# Editing a minibinder against 3-hydroxyanthranilate 3,4-dioxygenase

We start with a 91-residue helical minibinder that lays its fourth helix against the target, 3-hydroxyanthranilate 3,4-dioxygenase. All structures and outcomes here are computed, with no laboratory measurement behind them.

Target: MSEHTAATKPAHAAPAPGPVATADAFAAIDRLWSPHVLARVNDHEVRLAKVEGDHIWHVHDDTDEFFLVLDGRLDIGLREHGRERTVSLKRGSAFCVPRGVEHRPSSPEGASLLLVESAGTLSTGDRTGEEVPAHVDSTRGHELG

Starting design: MSEAERIVEAHYAALNAGGLDAAELDAIAQSMRDVVREAARRGEGFPPSVERSLREIQQAIKDGEDLGFITIRLQNAARRMLRQIRERAAQ

Predicted starting complex, target first:
């Protein structure tokens, strides 16, 4: 066996995973407000989260946060330049919260979300410890499955 | 535990187990709507959004929408109903 073949042996070239039906991925997520990593793209993570009720006001200073509503409805409260506004996303709608903008996602009836942000981003942003209510999972992203 | 709580808990467990077809999901939605109506007769109603959600779910089933997301919507509704029932019982 040539040295070239051994250097690229199958241990480093494991087969790419198959496609993911996102509803099946959501079925594996058992906690609300608990982002799970679907895929990594360069320095970013594509995450899934099931949500209901209110998150907390928080900010990400080092990443934008892209939201896509796969099912349900989501409101995102934004605090910009001393003003508050709300953007409302129905199924199929997308919105990107710029870094440095304080925001609070909310979904009174529940939603299934796809998120994109820098890898390892803490789900509660600048909020840690006792600032995080029990219903919110402060995580750098769980592995699916 | 109330009869309403028993019914909705059983449905929630079945939804969490997965693998339900359209007819089974529709029957669960209808059963949960029956719970909402009976609660209203007793003055123990749910928020109007609960009944609306269940009607929309049954329409989505008729429209052939993805059963995986239908299941999640029913789980959301069941969780909200259980929270209301339990909060009322704790008062």
């Amino acid at each position: 066996m040539s040295e070239h073949t051994a250097a690229t042996k199958p241990a480093h070239a494991a087969p790419a995973p198959g496609p993911v039906a996102t509803a099946d991925a959501f079925a594996a997520i058992d906690r609300l407000w608990s982002p799970h990593v679907l895929a990594r793209v360069n320095d970013h993570e594509v995450r899934l989260a099931k949500v209901e009720g209110d998150h907390i006001w928080h900010v990400h200073d080092d990443t934008d946060e892209f939201f896509l509503v796969l099912d349900g409805r989501l409101d995102i409260g934004l605090r910009e330049h001393g003003r508050e506004r709300t953007v409302s996303l129905k199924r199929g709608s997308a919105f990107c919260v710029p870094r440095g903008v304080e925001h609070r996602p909310s979904s009174p009836e529940g939603a299934s979300l796809l998120l994109v942000e820098s890898a390892g981003t803490l789900s509660t942003g600048d909020r840690t410890g006792e600032e995080v209510p029990a219903h919110v999972d402060s995580t750098r992203g769980h592995e699916l499955g | 535990m109330s009869e309403a709580e028993r019914i909705v808990e059983a449905h929630y467990a079945a939804l969490n187990a997965g693998g339900l077809d359209a007819a089974e999901l529709d029957a669960i939605a209808q059963s949960m709507r029956d719970v909402v109506r009976e609660a209203a007769r007793r003055g123990e109603g749910f928020p109007p959004s609960v009944e609306r959600s269940l009607r929309e779910i049954q329409q989505a089933i008729k429209d052939g929408e993805d059963l995986g997301f239908i299941t999640i919507r029913l789980q959301n509704a069941a969780r909200r109903m259980l929270r209301q029932i339990r909060e009322r019982a704790a008062q």

On that helix, Phe69 and Ile72 meet the target's Phe26. Arginines add salt bridges: Arg73 to target Asp71, and Arg79 and Arg83 to target Glu52. From helix 3, Arg52 and Ser53 reach target Glu109, while Glu65, in a loop, pairs with target Arg91.

Each variant is made from, and compared with, the best design so far, which we call the parent. Edited residues always belong to the binder.

## Ala29 to Val, Ser53 to Arg

Ala29, in helix 2, has no lasting contact with the target, while Ser53 hydrogen-bonds to target Glu109. With valine and arginine in their places, predicted binding is much weaker, and we keep the parent. The variant cannot be placed reliably on the target, so we have no contacts to explain the loss.

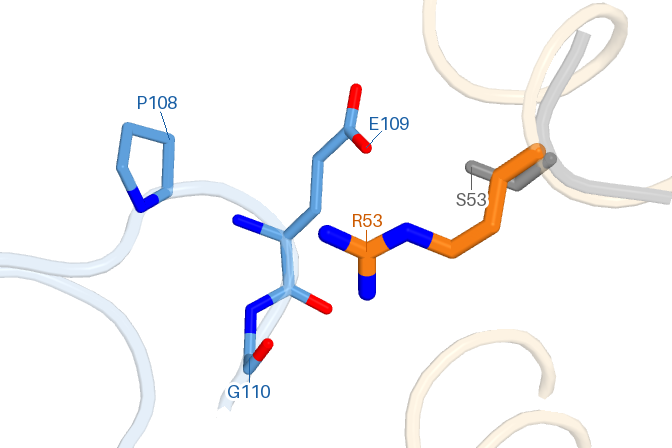
Ser53 to Arg, overlaid on the parent's pose near target Pro108, Glu109 and Gly110, with the old side chain gray, the new one orange and the target blue. In every panel, a dashed line is a polar contact in that particular model; the text follows the consensus of the predictions, so the two can differ.

## Pro47 to Ala, Arg52 to Asp

Here alanine replaces a loop proline that stays off the target, and aspartate replaces the arginine paired with target Glu109. The calculation strongly disfavors the pair and finds no dependable binding mode. Setting one carboxylate opposite another plausibly turns attraction into repulsion, though losing the proline could also loosen the loop.

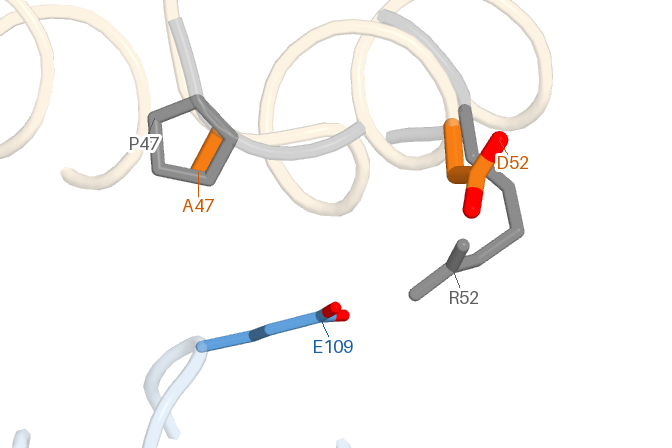
Pro47 to Ala and Arg52 to Asp, overlaid on the parent's pose with target Glu109.

## Phe69 to Tyr, Arg73 to Ser, Arg80 to Lys, Arg83 to Lys

Now we turn to helix 4. Phe69 rests against target Ala23, Phe26, Asp71 and Ser112. Arg73 pairs with target Asp71, Arg80 lies along target Glu52 and Glu109, and Arg83 pairs with that same Glu52.

The predicted effect is strongly negative, and the complex no longer takes a trustworthy shape. Burying a hydroxyl at 69 or removing the charge at 73 could be costly, but we cannot separate the four edits.

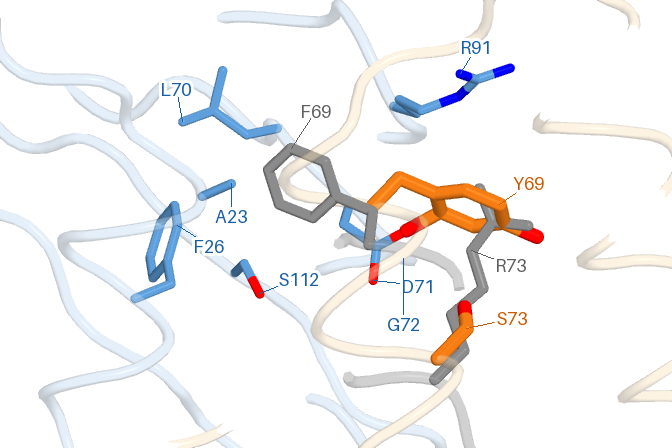
Phe69 to Tyr and Arg73 to Ser beside target Ala23, Phe26, Asp71 and Arg91.

## Asn76 to Phe, Ile85 to Glu

Asn76, midway along helix 4, only grazes target Glu52, Glu109, Gly110 and Ala111. Ile85, farther along, has no regular target partner. Predicted binding is much stronger with these two edits, and the variant becomes the parent.

Phe76 settles against target Val51, Glu52, Gly110 and Ala111, while Glu85 stays out of the interface. The ring probably covers a surface that the small, polar asparagine leaves mostly unfilled. Glycine and alanine have so little side chain that a flat ring can come close.

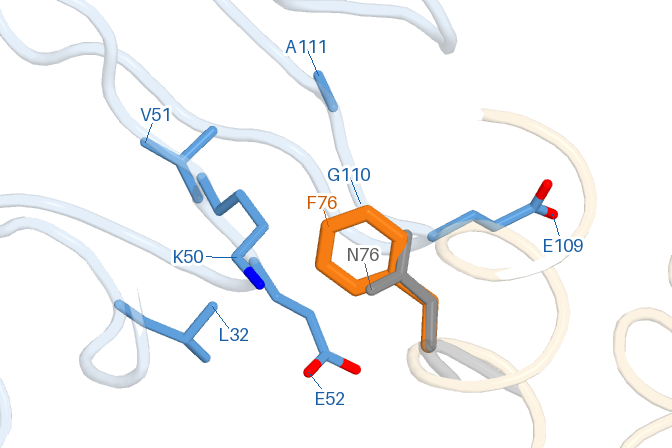
Asn76 to Phe among target Val51, Glu52, Gly110 and Ala111.

## Arg52 to Lys, Gly68 to Tyr, Phe69 to Asn, Arg80 to Val

In the new parent, Arg52 pairs with target Glu109, Gly68 brushes target Ala23, and Phe69 covers the patch around target Phe26. Arg80 lies against target Glu52 and Glu109, hydrogen-bonding to the latter's backbone.

These edits are predicted to impair binding severely, leaving the binder's position uncertain. Asparagine may be a poor substitute for the ring's nonpolar surface, and tyrosine may not fit where glycine sits.

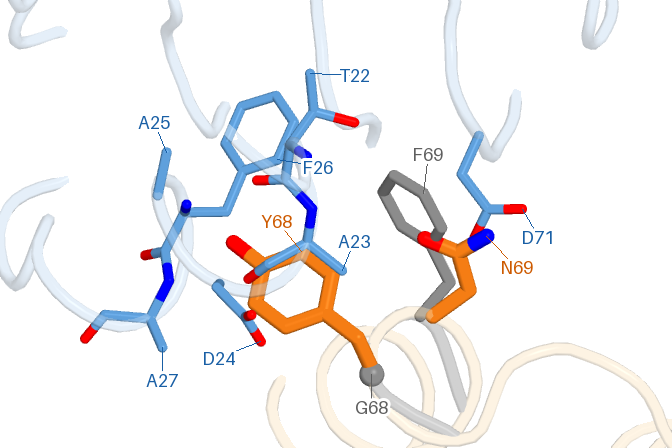
Phe69 to Asn and Gly68 to Tyr, overlaid on the parent's pose near target Ala23, Phe26 and Asp71.

## Glu65 to Asp, Ile72 to Met

We shorten the acid that pairs with target Arg91 and lengthen the side chain resting on target Ala23 and Phe26. Predicted binding is weaker, so the parent stays.

Asp65 loses the salt bridge, presumably for lack of reach. Met72 keeps both contacts and adds target Lys50, so touching more residues is no guarantee of a gain. The cost could come from the lost bridge, the longer and more flexible methionine, or both.

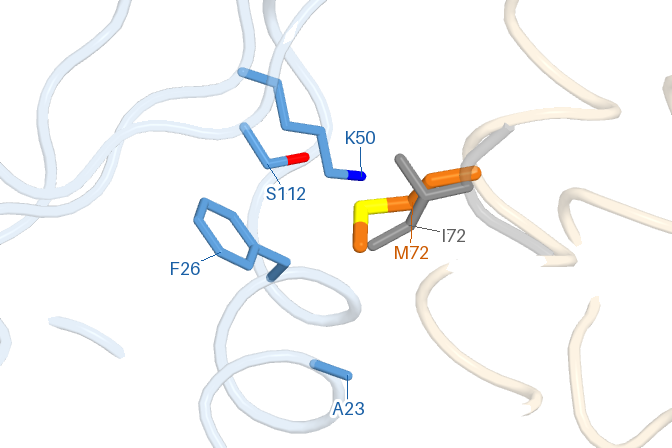
Ile72 to Met beside target Ala23, Phe26, Lys50 and Ser112.

## His11 to Asn, Glu85 to Ile

Neither His11, in helix 1, nor Glu85 holds on to the target. Predicted binding is essentially unchanged, the replacements make no lasting contacts, and we keep the parent. Notice that restoring Ile85 has no evident cost, which points to Phe76 as the source of the earlier gain.

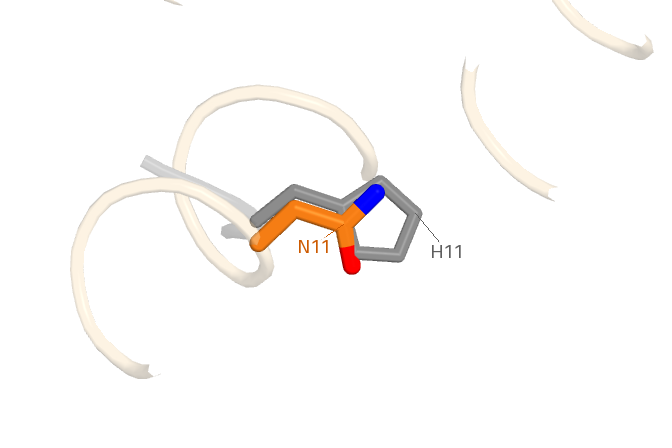
His11 to Asn, with no target residue near enough to draw.

## Gly68 to Asn, Phe69 to Gly, Arg73 to Trp, Arg80 to His

Gly68 and Phe69 both face target Ala23, with the ring also covering target Phe26, Asp71 and Ser112. Arg73 pairs with that Asp71, and Arg80 meets target Glu52 and Glu109.

This variant is heavily disfavored by the calculation, and no convincing complex emerges. Glycine removes the ring and tends to destabilize helices, while replacing both arginines takes positive charge away from an acidic surface. Any of these may contribute.

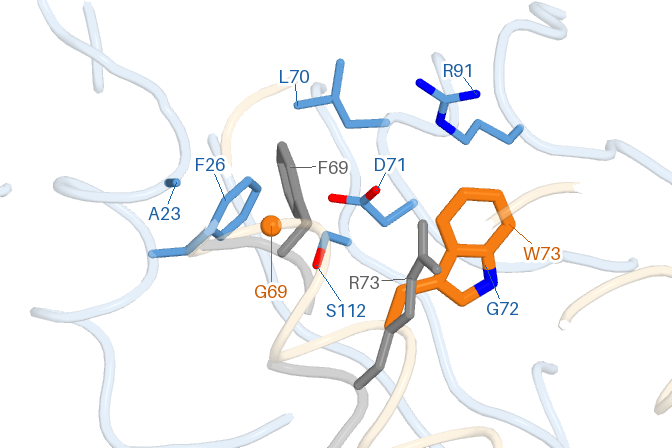
Phe69 to Gly and Arg73 to Trp near target Ala23, Phe26, Asp71 and Arg91.

## Phe69 to Tyr, Arg73 to Lys, Phe76 to Trp, Arg79 to Met

Two rings change here: Phe69, by target Phe26, and Phe76, by target Val51 and Ala111. So do Arg73, paired with target Asp71, and Arg79, which leans on target Leu32.

Predicted binding is far weaker, with no reliable placement. Both rings stay aromatic and position 73 stays positive, so perhaps exact shape matters at these sites, although the loss of Arg79 could also be responsible.

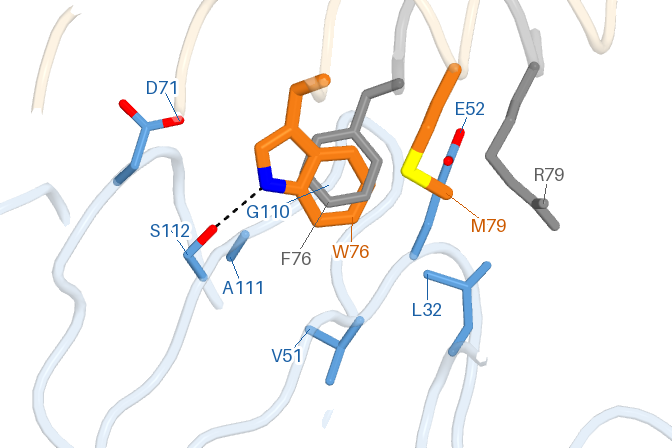
Phe76 to Trp and Arg79 to Met near target Leu32, Val51, Glu52 and Ala111.

## Ser31 to Glu, Met32 to Leu, Glu51 to Leu, Thr71 to Gly

These positions are spread over helices 2, 3 and 4, and none steadily engages the target. The predicted effect is neutral, and the edits are not kept. The new residues also stay off the target. Elsewhere, binder Gln75 gains a hydrogen bond to target Lys50, without a net benefit.

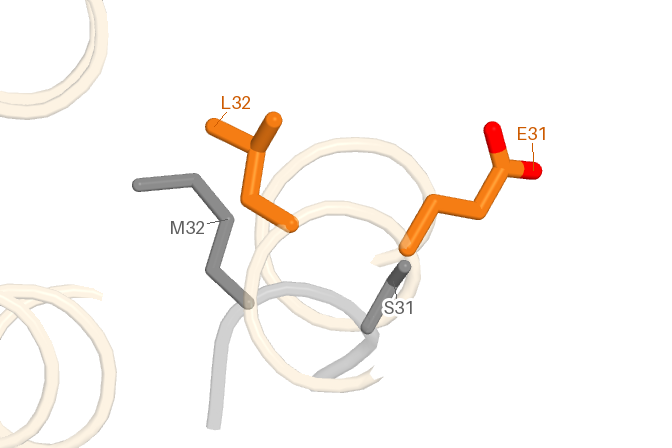
Ser31 to Glu and Met32 to Leu, with no target residue within drawing range.

## Ala29 to Val, Ile72 to Val

Ala29 lies outside the interface, and Ile72, which loses a single carbon here, sits on target Ala23 and Phe26. The pair is predicted to improve binding and gives us a new parent.

Val72 now meets target Phe26 and Ala27. Binder Gln75 rests on that Ala27 and hydrogen-bonds to its backbone and to target Lys50, while Phe69 lets go of target Ser112. A smaller residue at 72 may let the helix seat more comfortably. Val29 makes no lasting contact, though we cannot exclude an indirect effect.

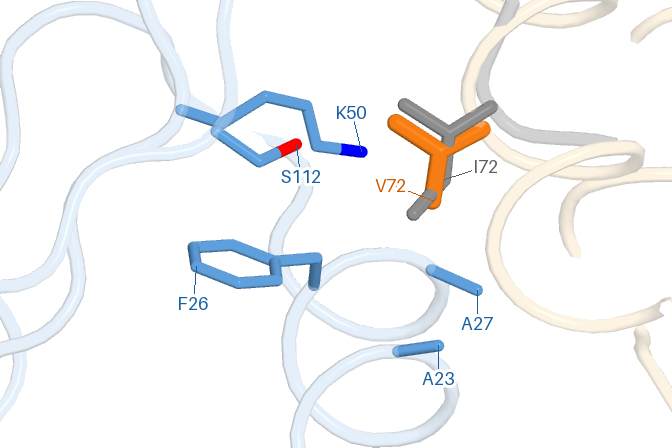
Ile72 to Val beside target Ala23, Phe26, Ala27 and Lys50.

## Ile28 to Val, Phe46 to Ala

We trim two hydrophobic residues, one in helix 2 and one in a loop, neither with a regular target partner. The calculation shows no real preference, and the parent stands. The smaller side chains remain outside the interface, which probably explains the indifference.

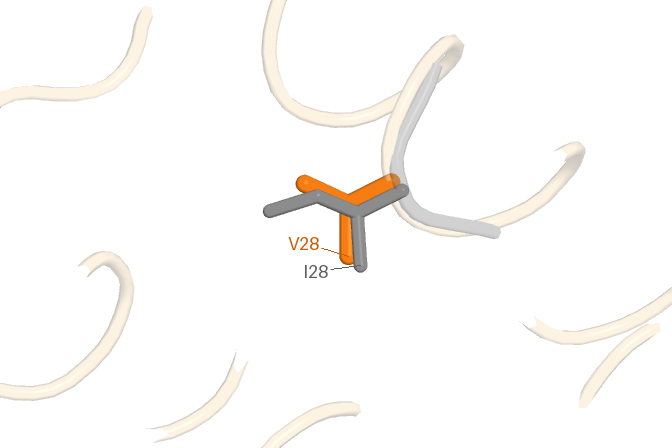
Ile28 to Val, with no target residue close enough to show.

## Asn16 to Ala, Arg37 to Glu, Ser53 to Arg, Ala77 to Val

Asn16, in helix 1, just reaches target Asp30, and Ser53 now only skims target Glu109. Arg37 and Ala77 have no steady partners across the interface. Predicted binding is stronger, and all four edits carry forward.

Arg53 lies along target Glu109, forming a salt bridge and a hydrogen bond to its backbone. Binder Arg80 gives up its own hold on that glutamate and a salt bridge to target Glu52. Ala16 brushes target Ala27 and Ala28, while Glu37 and Val77 stay clear.

Arg53 is the likeliest contributor, though it is not isolated. Remember that Val29 with Arg53 is strongly disfavored in the starting design, yet our parent now has both. Perhaps an interface anchored by Phe76 accommodates them differently.

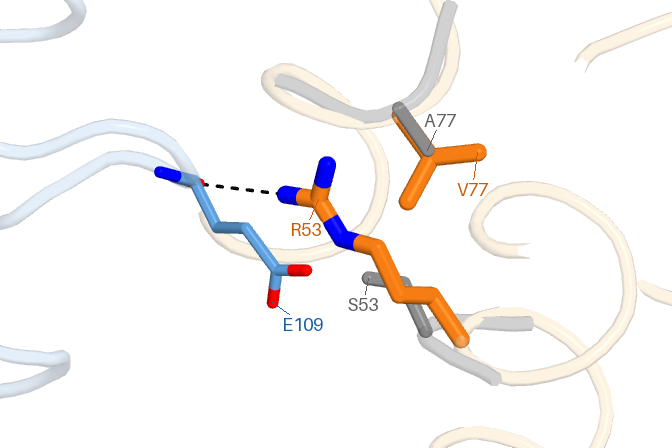
Ser53 to Arg and Ala77 to Val, shown with target Glu109.

## Arg53 to Lys, Gly68 to Val, Phe69 to Ile, Val72 to Trp

Arg53 grips target Glu109, and Gly68 lies just beside target Ala23. Phe69 now covers target Ala23, Phe26, Leu70 and Asp71, with Val72 against target Phe26 and Ala27.

The predicted effect is sharply negative, and we get no credible bound arrangement. Added bulk at 68 and 72 may push the helix away, but losing the ring or the arginine could matter too.

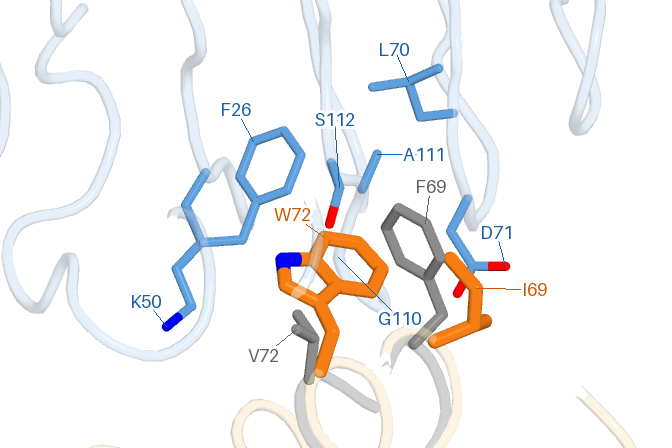
Val72 to Trp and Phe69 to Ile, overlaid on the parent's pose near target Phe26, Lys50, Leu70 and Asp71.

## Met1 to Pro, Val72 to Ile

Met1 sits at the chain's tip, off the interface, while Val72 touches target Phe26 and Ala27. Making these proline and isoleucine is predicted to impair binding, so we keep the parent.

Ile72 touches the same two residues, but binder Gln75 no longer nestles against target Ala27. This mirrors the earlier gain with valine and supports the idea that one extra carbon disturbs the helix's fit.

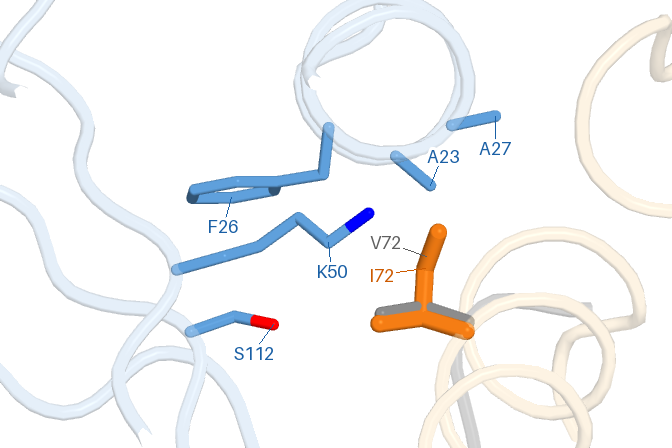
Val72 to Ile beside target Ala23, Phe26, Ala27 and Lys50.

## Ala16 to Leu, Arg83 to Tyr

Ala16 makes glancing contact with target Ala27 and Ala28, and Arg83 forms a salt bridge with target Glu52. Predicted binding stays about level, and the parent is retained.

Leu16 presses against target Ala28 and Asp30, and Val72 picks up target Lys50, but Tyr83 drops out of contact. The gains and the loss may cancel, or each may simply be small.

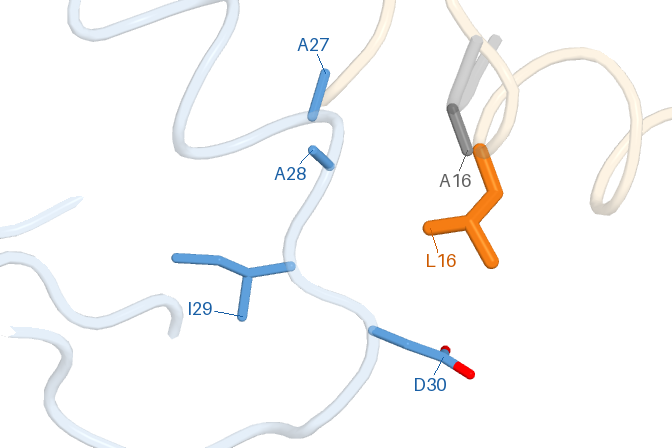
Ala16 to Leu near target Ala27, Ala28, Ile29 and Asp30.

## Phe69 to Val, Arg73 to His

Phe69 spans target Ala23, Phe26, Leu70 and Asp71, and Arg73 pairs with that same aspartate. The calculation strongly disfavors this variant and cannot settle on where it sits. Valine probably cannot cover the ring's patch, and histidine, shorter and mostly uncharged, is unlikely to replace the salt bridge.

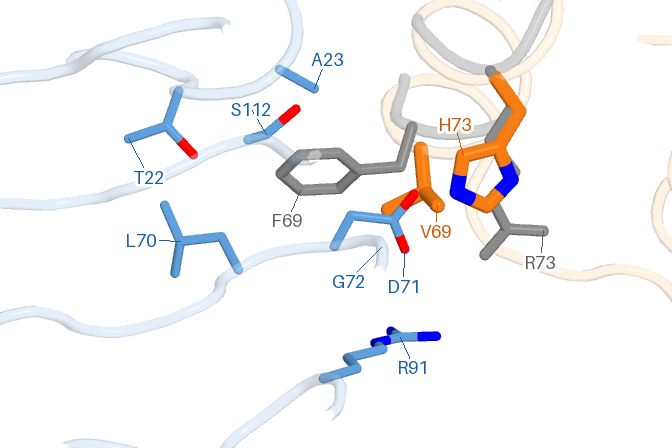
Phe69 to Val and Arg73 to His, overlaid on the parent's pose near target Ala23, Leu70, Asp71 and Arg91.

## The final design and what the target wants

The best design overall carries Asn16 to Ala, Ala29 to Val, Arg37 to Glu, Ser53 to Arg, Ile72 to Val, Asn76 to Phe, Ala77 to Val and Ile85 to Glu. Its predicted binding is much stronger than the starting design's, and its interface is modelled with confidence.

Final design: MSEAERIVEAHYAALAAGGLDAAELDAIVQSMRDVVEEAARRGEGFPPSVERRLREIQQAIKDGEDLGFITVRLQFVARRMLRQERERAAQ

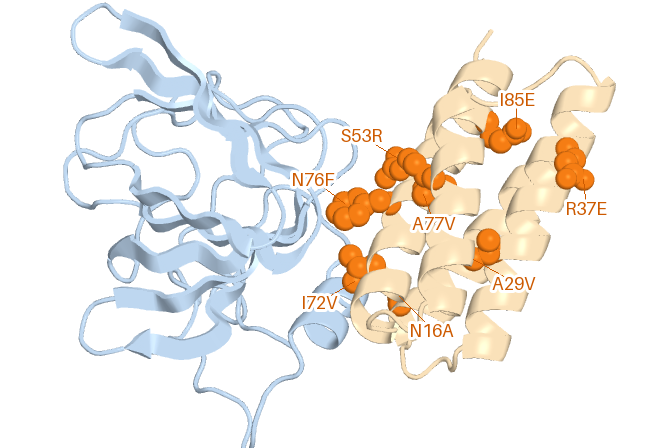
The final complex, with the target pale blue, the binder pale orange and the side chains that differ from the start as orange spheres.

The predictions favor a helix that presents two phenylalanines: Phe69 against target Ala23, Phe26 and Leu70, and Phe76 against target Val51, Gly110 and Ala111. Between them they prefer a small valine at 72, with Gln75 hydrogen-bonding to target Lys50 and the backbone of target Ala27.

Around this core, the favored design meets the target's acids with arginines: Arg52 and Arg53 at Glu109, Arg73 at Asp71, Arg79 at Asp30, and the apparently more replaceable Arg83 at Glu52. Binder Tyr12 adds a hydrogen bond to target Asp30.

The calculations argue against an acid at 52, residues larger than valine at 72, and replacing Gly68, Phe69 or Arg73, although all of these warnings rest on combined edits. Variants that change only residues away from the interface leave predicted binding about where it is.